Substitutions in a minibinder against a DivIVA domain-containing protein

A phenylalanine offers its aromatic ring near one end of a helical binding site on the target, a DivIVA domain-containing protein from Micromonospora. Beyond it, valines and leucines mingle with serine, glutamate and arginine.

Target sequence: MTIRNGTAYPSLLPWQVGERRFKPAGLGRRGLDPAEVYAFLDRVAVDFAAVHAALAASRREVALARLALVRSSREATR

Starting binder, 69 residues: SKRELIRAYRSLISAVSDVIDELREVEDELAKSGDEEARAIREILRRRREQLEAIKRSLEENLEALESS

Predicted structure:
Amino acid sequence: MTIRNGTAYPSLLPWQVGERRFKPAGLGRRGLDPAEVYAFLDRVAVDFAAVHAALAASRREVALARLALVRSSREATR
Amino acid sequence: SKRELIRAYRSLISAVSDVIDELREVEDELAKSGDEEARAIREILRRRREQLEAIKRSLEENLEALESS
């Protein structure tokens, strides 16, 4: 049983775009809510930035590992 | 636009996939060495690869939802 609160809430998972569909304009409710649109786009931007940071870190780790392999190979063939 | 967002997701998924593949290649080369330092480095790369694989799954789920809307 999940206890609902702002910190235990799985809000860090990317919510489905289908859940972020804009409501039909003009019919039983207010039209498009700009605040909801901007909040969604802001979360996407934050997620993309985190992915780019993870990629940069990973590329750096690969580069360092490859250098270690080259040094090991040169020592083995001395 | 939605189309631009779909392109952005696809671009990130492709980039993540390329790095995952590169990590696998280096992990495989380190496995051939057998020495203690190579094993330690391989473990670090394995953890990073698993993190990226989880990120890729999340991006794919979000792309699917976006394309279905």

The binder lays two helices along this site, with Leu5, Ala8, Tyr9 and Leu12 gathered around target Phe48. All structures and binding outcomes here come from computation, not experiment. Each design is made from and compared with the template, the best design so far.

Design 1. L23V shortens a leucine in the binder's first helix that rests against target Val62. Applied to the template, the substitution is predicted to be binding-neutral, and it is not kept. Val23 only grazes Val62, and binder Glu25 loses its salt bridge to target Arg66, suggesting that neither original contact is essential.

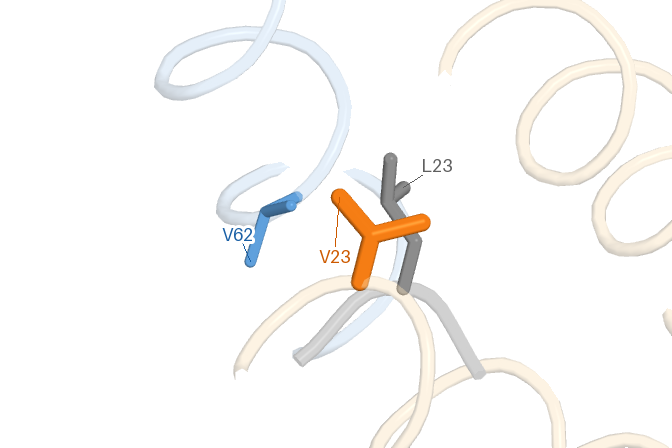
L23V beside target Val62, with the old side chain in gray, the new one in orange and target residues in blue. Only one of the repeated predictions is pictured each time, with dashes for its possible hydrogen bonds; the description keeps to bonds found in a majority of the models.

Design 2. V16I adds a carbon to a first-helix valine that touches target Leu55. For this variant, predicted affinity declines, so Val16 stays. No reliable bound arrangement emerges, but the space beside Leu55 may be too tight for isoleucine.

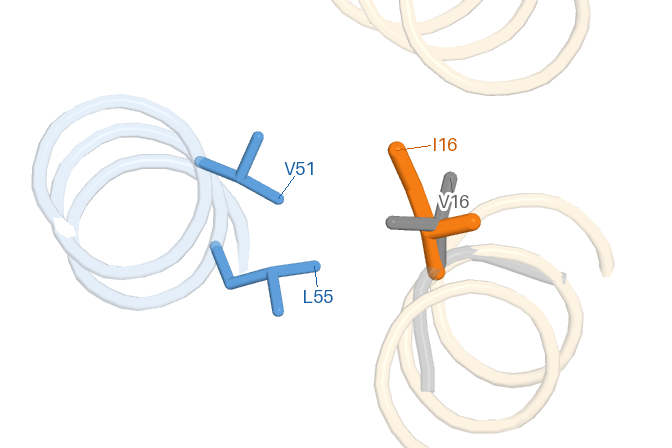
V16I, overlaid on the template's pose, with target Val51 and Leu55.

Design 3. L45A trims a second-helix leucine that lies against target Glu61. The substitution is flagged for a large predicted loss of affinity and is discarded. The complex cannot be modelled with confidence. Leucine can cover the nonpolar stem of a glutamate, and alanine probably leaves a gap there.

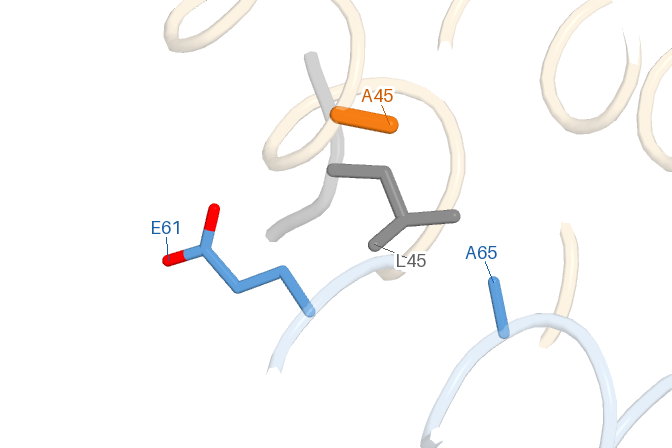
L45A with target Glu61 and Ala65.

Design 4. L30K puts a positive charge late in the first helix, where leucine meets target Leu69. The predicted consequence is that binding worsens sharply, and Leu30 is retained. There is no dependable pose to inspect, though a charged group, which is costly to remove from water, plausibly suits this hydrophobic contact poorly.

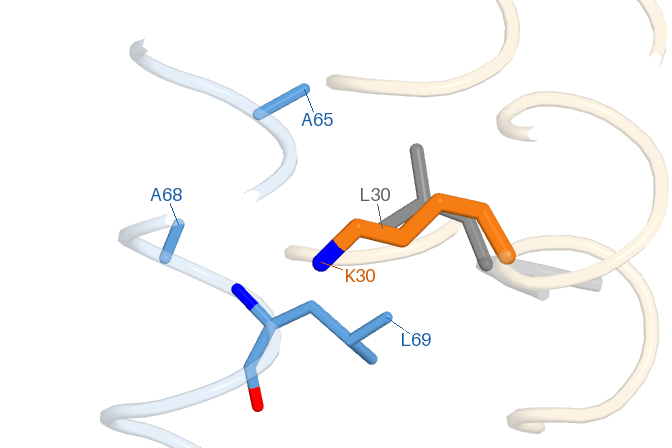
L30K with target Ala65, Ala68 and Leu69.

Design 5. E22M replaces a first-helix glutamate that contacts target Val62 and forms a salt bridge with target Arg66. Predicted binding goes down, leaving the template unchanged. The variant's placement is uncertain. Methionine can supply nonpolar contact but cannot pair with arginine's charge, which may account for the loss.

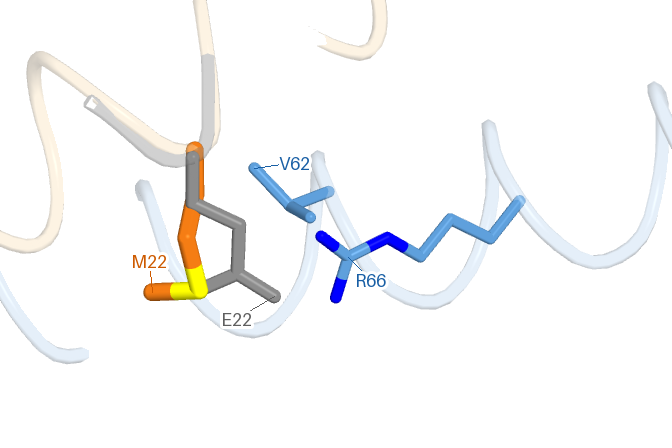
E22M with target Val62 and Arg66.

Design 6. V16A/L66W shrinks the valine beside target Leu55 and enlarges a second-helix leucine that has no lasting contact with the target. Set against the template, the variant is inferior in predicted binding and is dropped. It yields no trustworthy pose. Lost packing at binder position 16, the bulky tryptophan, or both could be responsible.

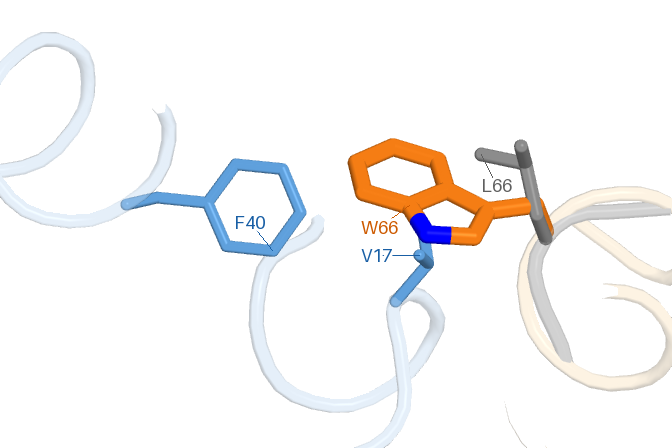
L66W, overlaid on the template's pose, with target Val17 and Phe40.

Design 7. A15E introduces an acid at a first-helix alanine that only brushes target Leu55 and Arg59. Applied to the template, it favors binding in the prediction. Glu15 lies against Leu55 and forms a salt bridge with Arg59, although binder Leu5 leaves target Phe48. The longer side chain probably helps by reaching a positive charge that alanine cannot engage. A15E is carried forward.

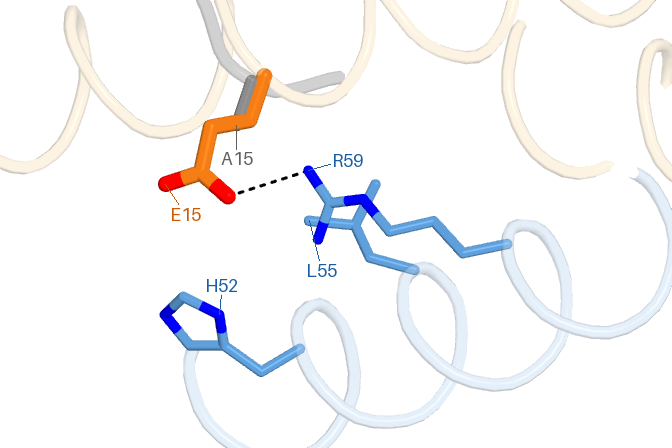
A15E with target His52, Leu55 and Arg59.

Design 8. L45A/L59A truncates second-helix leucines that touch target Glu61 and Val51, respectively. For this variant, computed affinity declines steeply, and both leucines stay. No convincing complex is obtained. Because L45A alone is already very damaging in design 3, this result says little about binder Leu59.

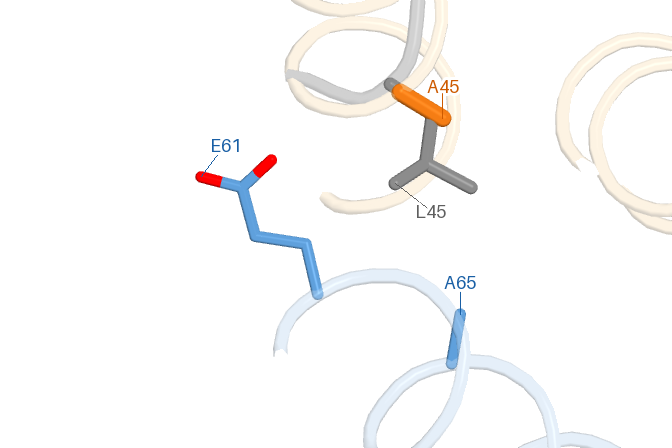
L45A, overlaid on the template's pose, with target Glu61 and Ala65.

Design 9. V16I again enlarges the valine against target Leu55, now in the template carrying Glu15. It is flagged for a predicted loss of affinity and set aside. Ile16 still touches Leu55, but the binder shifts, and its Leu5 regains target Phe48. Together with design 2, this suggests that extra bulk here disturbs how the helix sits.

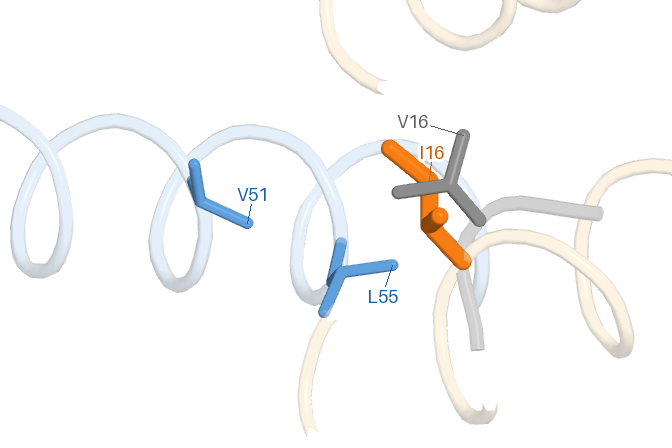
V16I with target Val51 and Leu55.

Design 10. L23N exchanges the leucine against target Val62 for a polar amide. The predicted consequence is that binding improves. Asn23 forms a hydrogen bond with target Ser58, and the binder resettles, bringing its Glu15, Ile44 and Leu45 against target Arg59, Glu61 and Val62, respectively. Since valine here is neutral, the gain probably reflects the hydrogen bond and the new seating more than the removal of leucine. L23N joins A15E in the template.

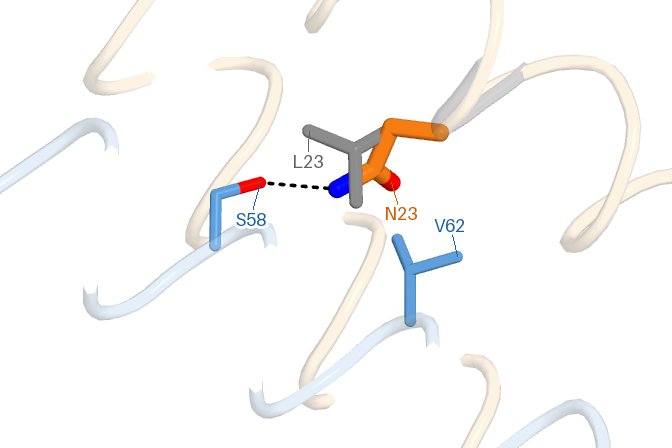
L23N with target Ser58 and Val62, the earlier binder overlaid on the variant's pose.

Design 11. R48L removes a second-helix arginine that lies along target Ser58 and forms a salt bridge with target Glu61. Predicted binding goes far down, so Arg48 remains. The variant cannot be placed reliably. Leucine has neither arginine's reach nor its charge, and the loss of the pairing with Glu61 is a likely cause.

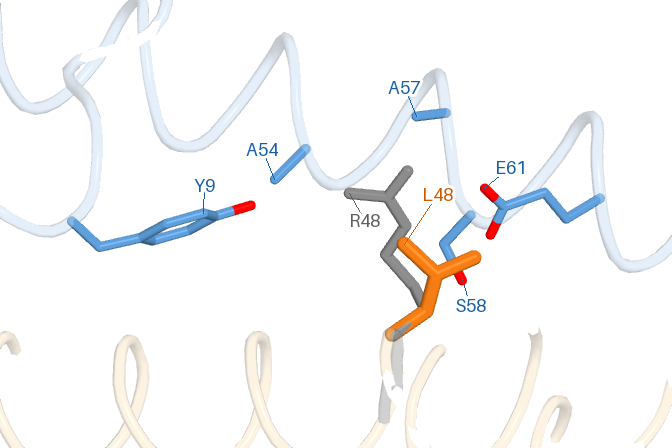
R48L, overlaid on the template's pose, with target Ala54, Ala57, Ser58 and Glu61.

Design 12. L45M/L66M changes two second-helix leucines, the first touching target Glu61 and Val62, the second making no regular target contact. Compared with the template, the variant is predicted to bind less well and is not adopted. Met45 keeps Val62 but loses Glu61, while Met66 reaches target Phe40. Elsewhere, gains include a hydrogen bond from binder Ser33 to target Ser72, but binder Leu12 leaves target Val51 and His52. New contacts at the ends may not repay losses nearer the middle, although neither substitution can be blamed alone.

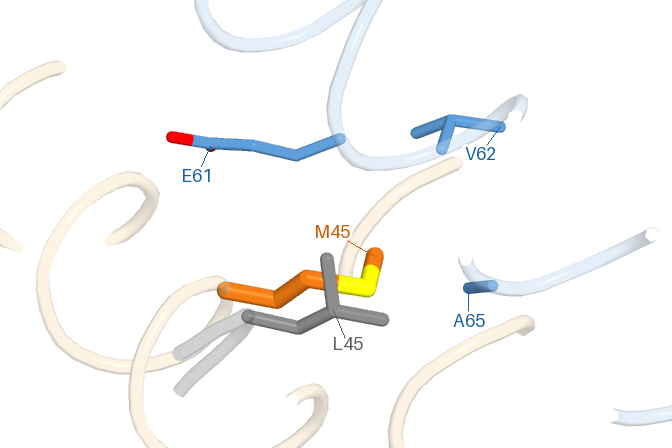
L45M with target Glu61, Val62 and Ala65.

Design 13. E29V places a nonpolar side chain where a first-helix glutamate touches target Leu69. Applied to the template, it is computed to be binding-neutral, and Glu29 stays. Val29 maintains the contact while the binder shifts, so the charge here appears dispensable.

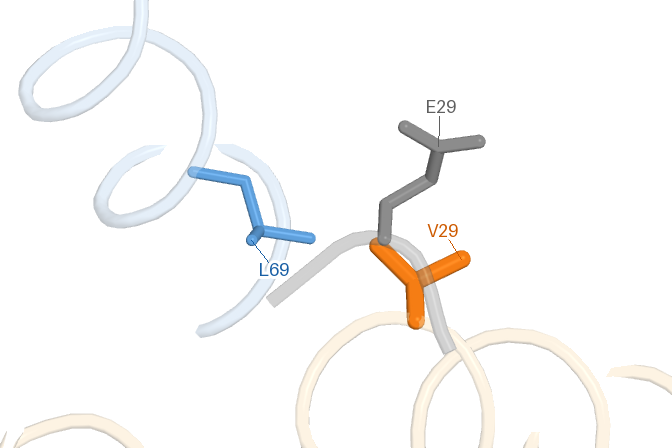
E29V with target Leu69.

Design 14. S69E adds an acidic side chain at the binder's last residue, which lies outside the helices and has no settled target contact. For this variant, predicted affinity holds steady, and the template stands. Glu69 also finds no lasting partner, which probably explains the indifference.

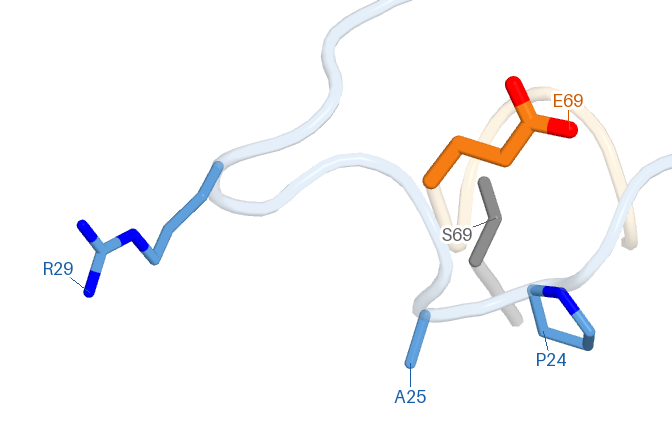
S69E with target Pro24, Ala25 and Arg29.

Design 15. A40R puts a long, basic side chain in place of a second-helix alanine that does not engage the target. It is flagged as making no clear difference to predicted affinity and is not kept. Arg40 likewise makes no persistent contact, so its charge presumably adds little to the interface.

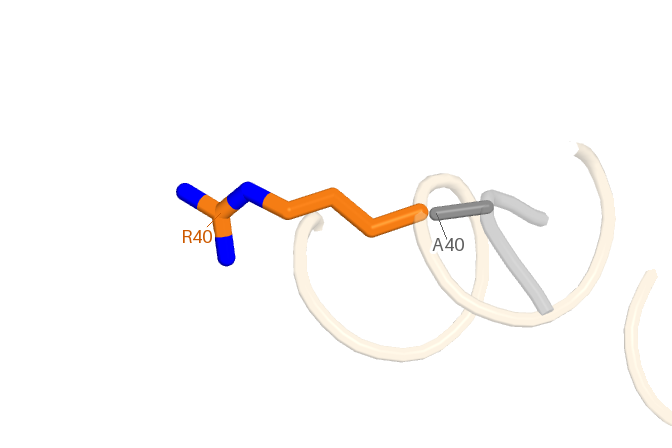
A40R, with no target residue near enough to draw.

Design 16. V16T/I55Y gives a hydroxyl to the position beside target Leu55 and puts an aromatic ring in place of a second-helix isoleucine touching target Val51. The predicted consequence of the pair is that binding improves. Thr16 keeps the Leu55 contact, Tyr55 spans target Val51 and Ala54, and binder Leu59 now reaches target Phe48. Threonine is close to valine in size, and tyrosine may cover more nonpolar surface, but their contributions cannot be separated. Both enter the template.

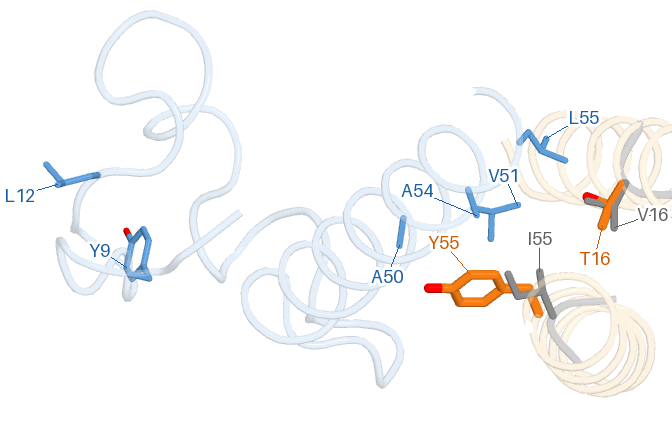
V16T/I55Y with target Ala50, Val51, Ala54 and Leu55.

Design 17. Y55H substitutes a smaller, more polar ring for the tyrosine lying across target Val51 and Ala54. Predicted binding stays put, and Tyr55 is retained. His55 touches target Ala50 and Val51, while binder Glu15 loses its packing against target Arg59 but keeps the salt bridge. Either ring seems able to cover this patch.

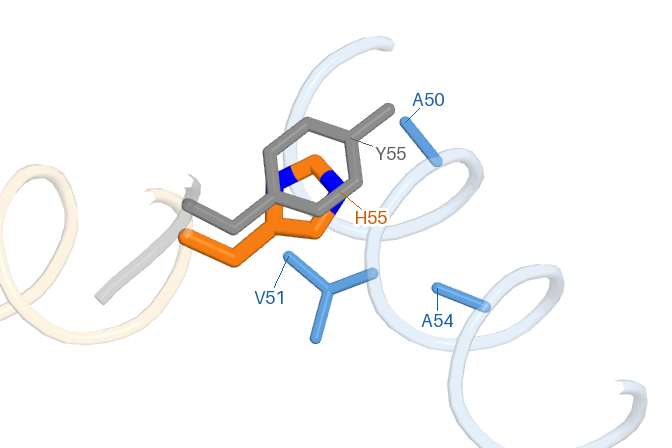
Y55H with target Ala50, Val51 and Ala54.

The best design overall is design 16, which carries A15E/V16T/L23N/I55Y and is predicted to bind far better than the starting binder.

Final sequence: SKRELIRAYRSLISETSDVIDENREVEDELAKSGDEEARAIREILRRRREQLEAYKRSLEENLEALESS

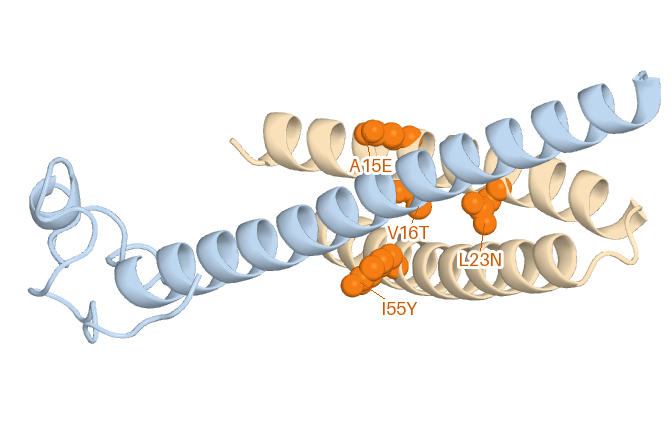
The final complex, with the target in pale blue, the binder in pale orange and the side chains that differ from the start as orange spheres.

Against this target, the predictions favor a binder that covers the nonpolar stripe of the helix and pairs with the polar residues along it. Binder Ala8, Tyr9, Leu12 and Leu59 surround target Phe48, although none is tested alone. The evidence is firmer for leucine at binder position 45, against target Glu61 and Val62, and at position 30, against target Leu69. The favored polar groups are glutamates at binder positions 15 and 22 for target Arg59 and Arg66, arginine at 48 for target Glu61, and asparagine at 23 for target Ser58. Threonine at binder position 16 is favored in combination with a ring at 55, whether tyrosine or histidine.

The changes to avoid in the binder, according to the predictions, are enlarging position 16 to isoleucine, cutting Leu45 to alanine, putting lysine at 30, and trading the charge of Glu22 or Arg48 for a hydrophobic side chain. The substitutions tried at binder positions 29, 40 and 69 make little predicted difference.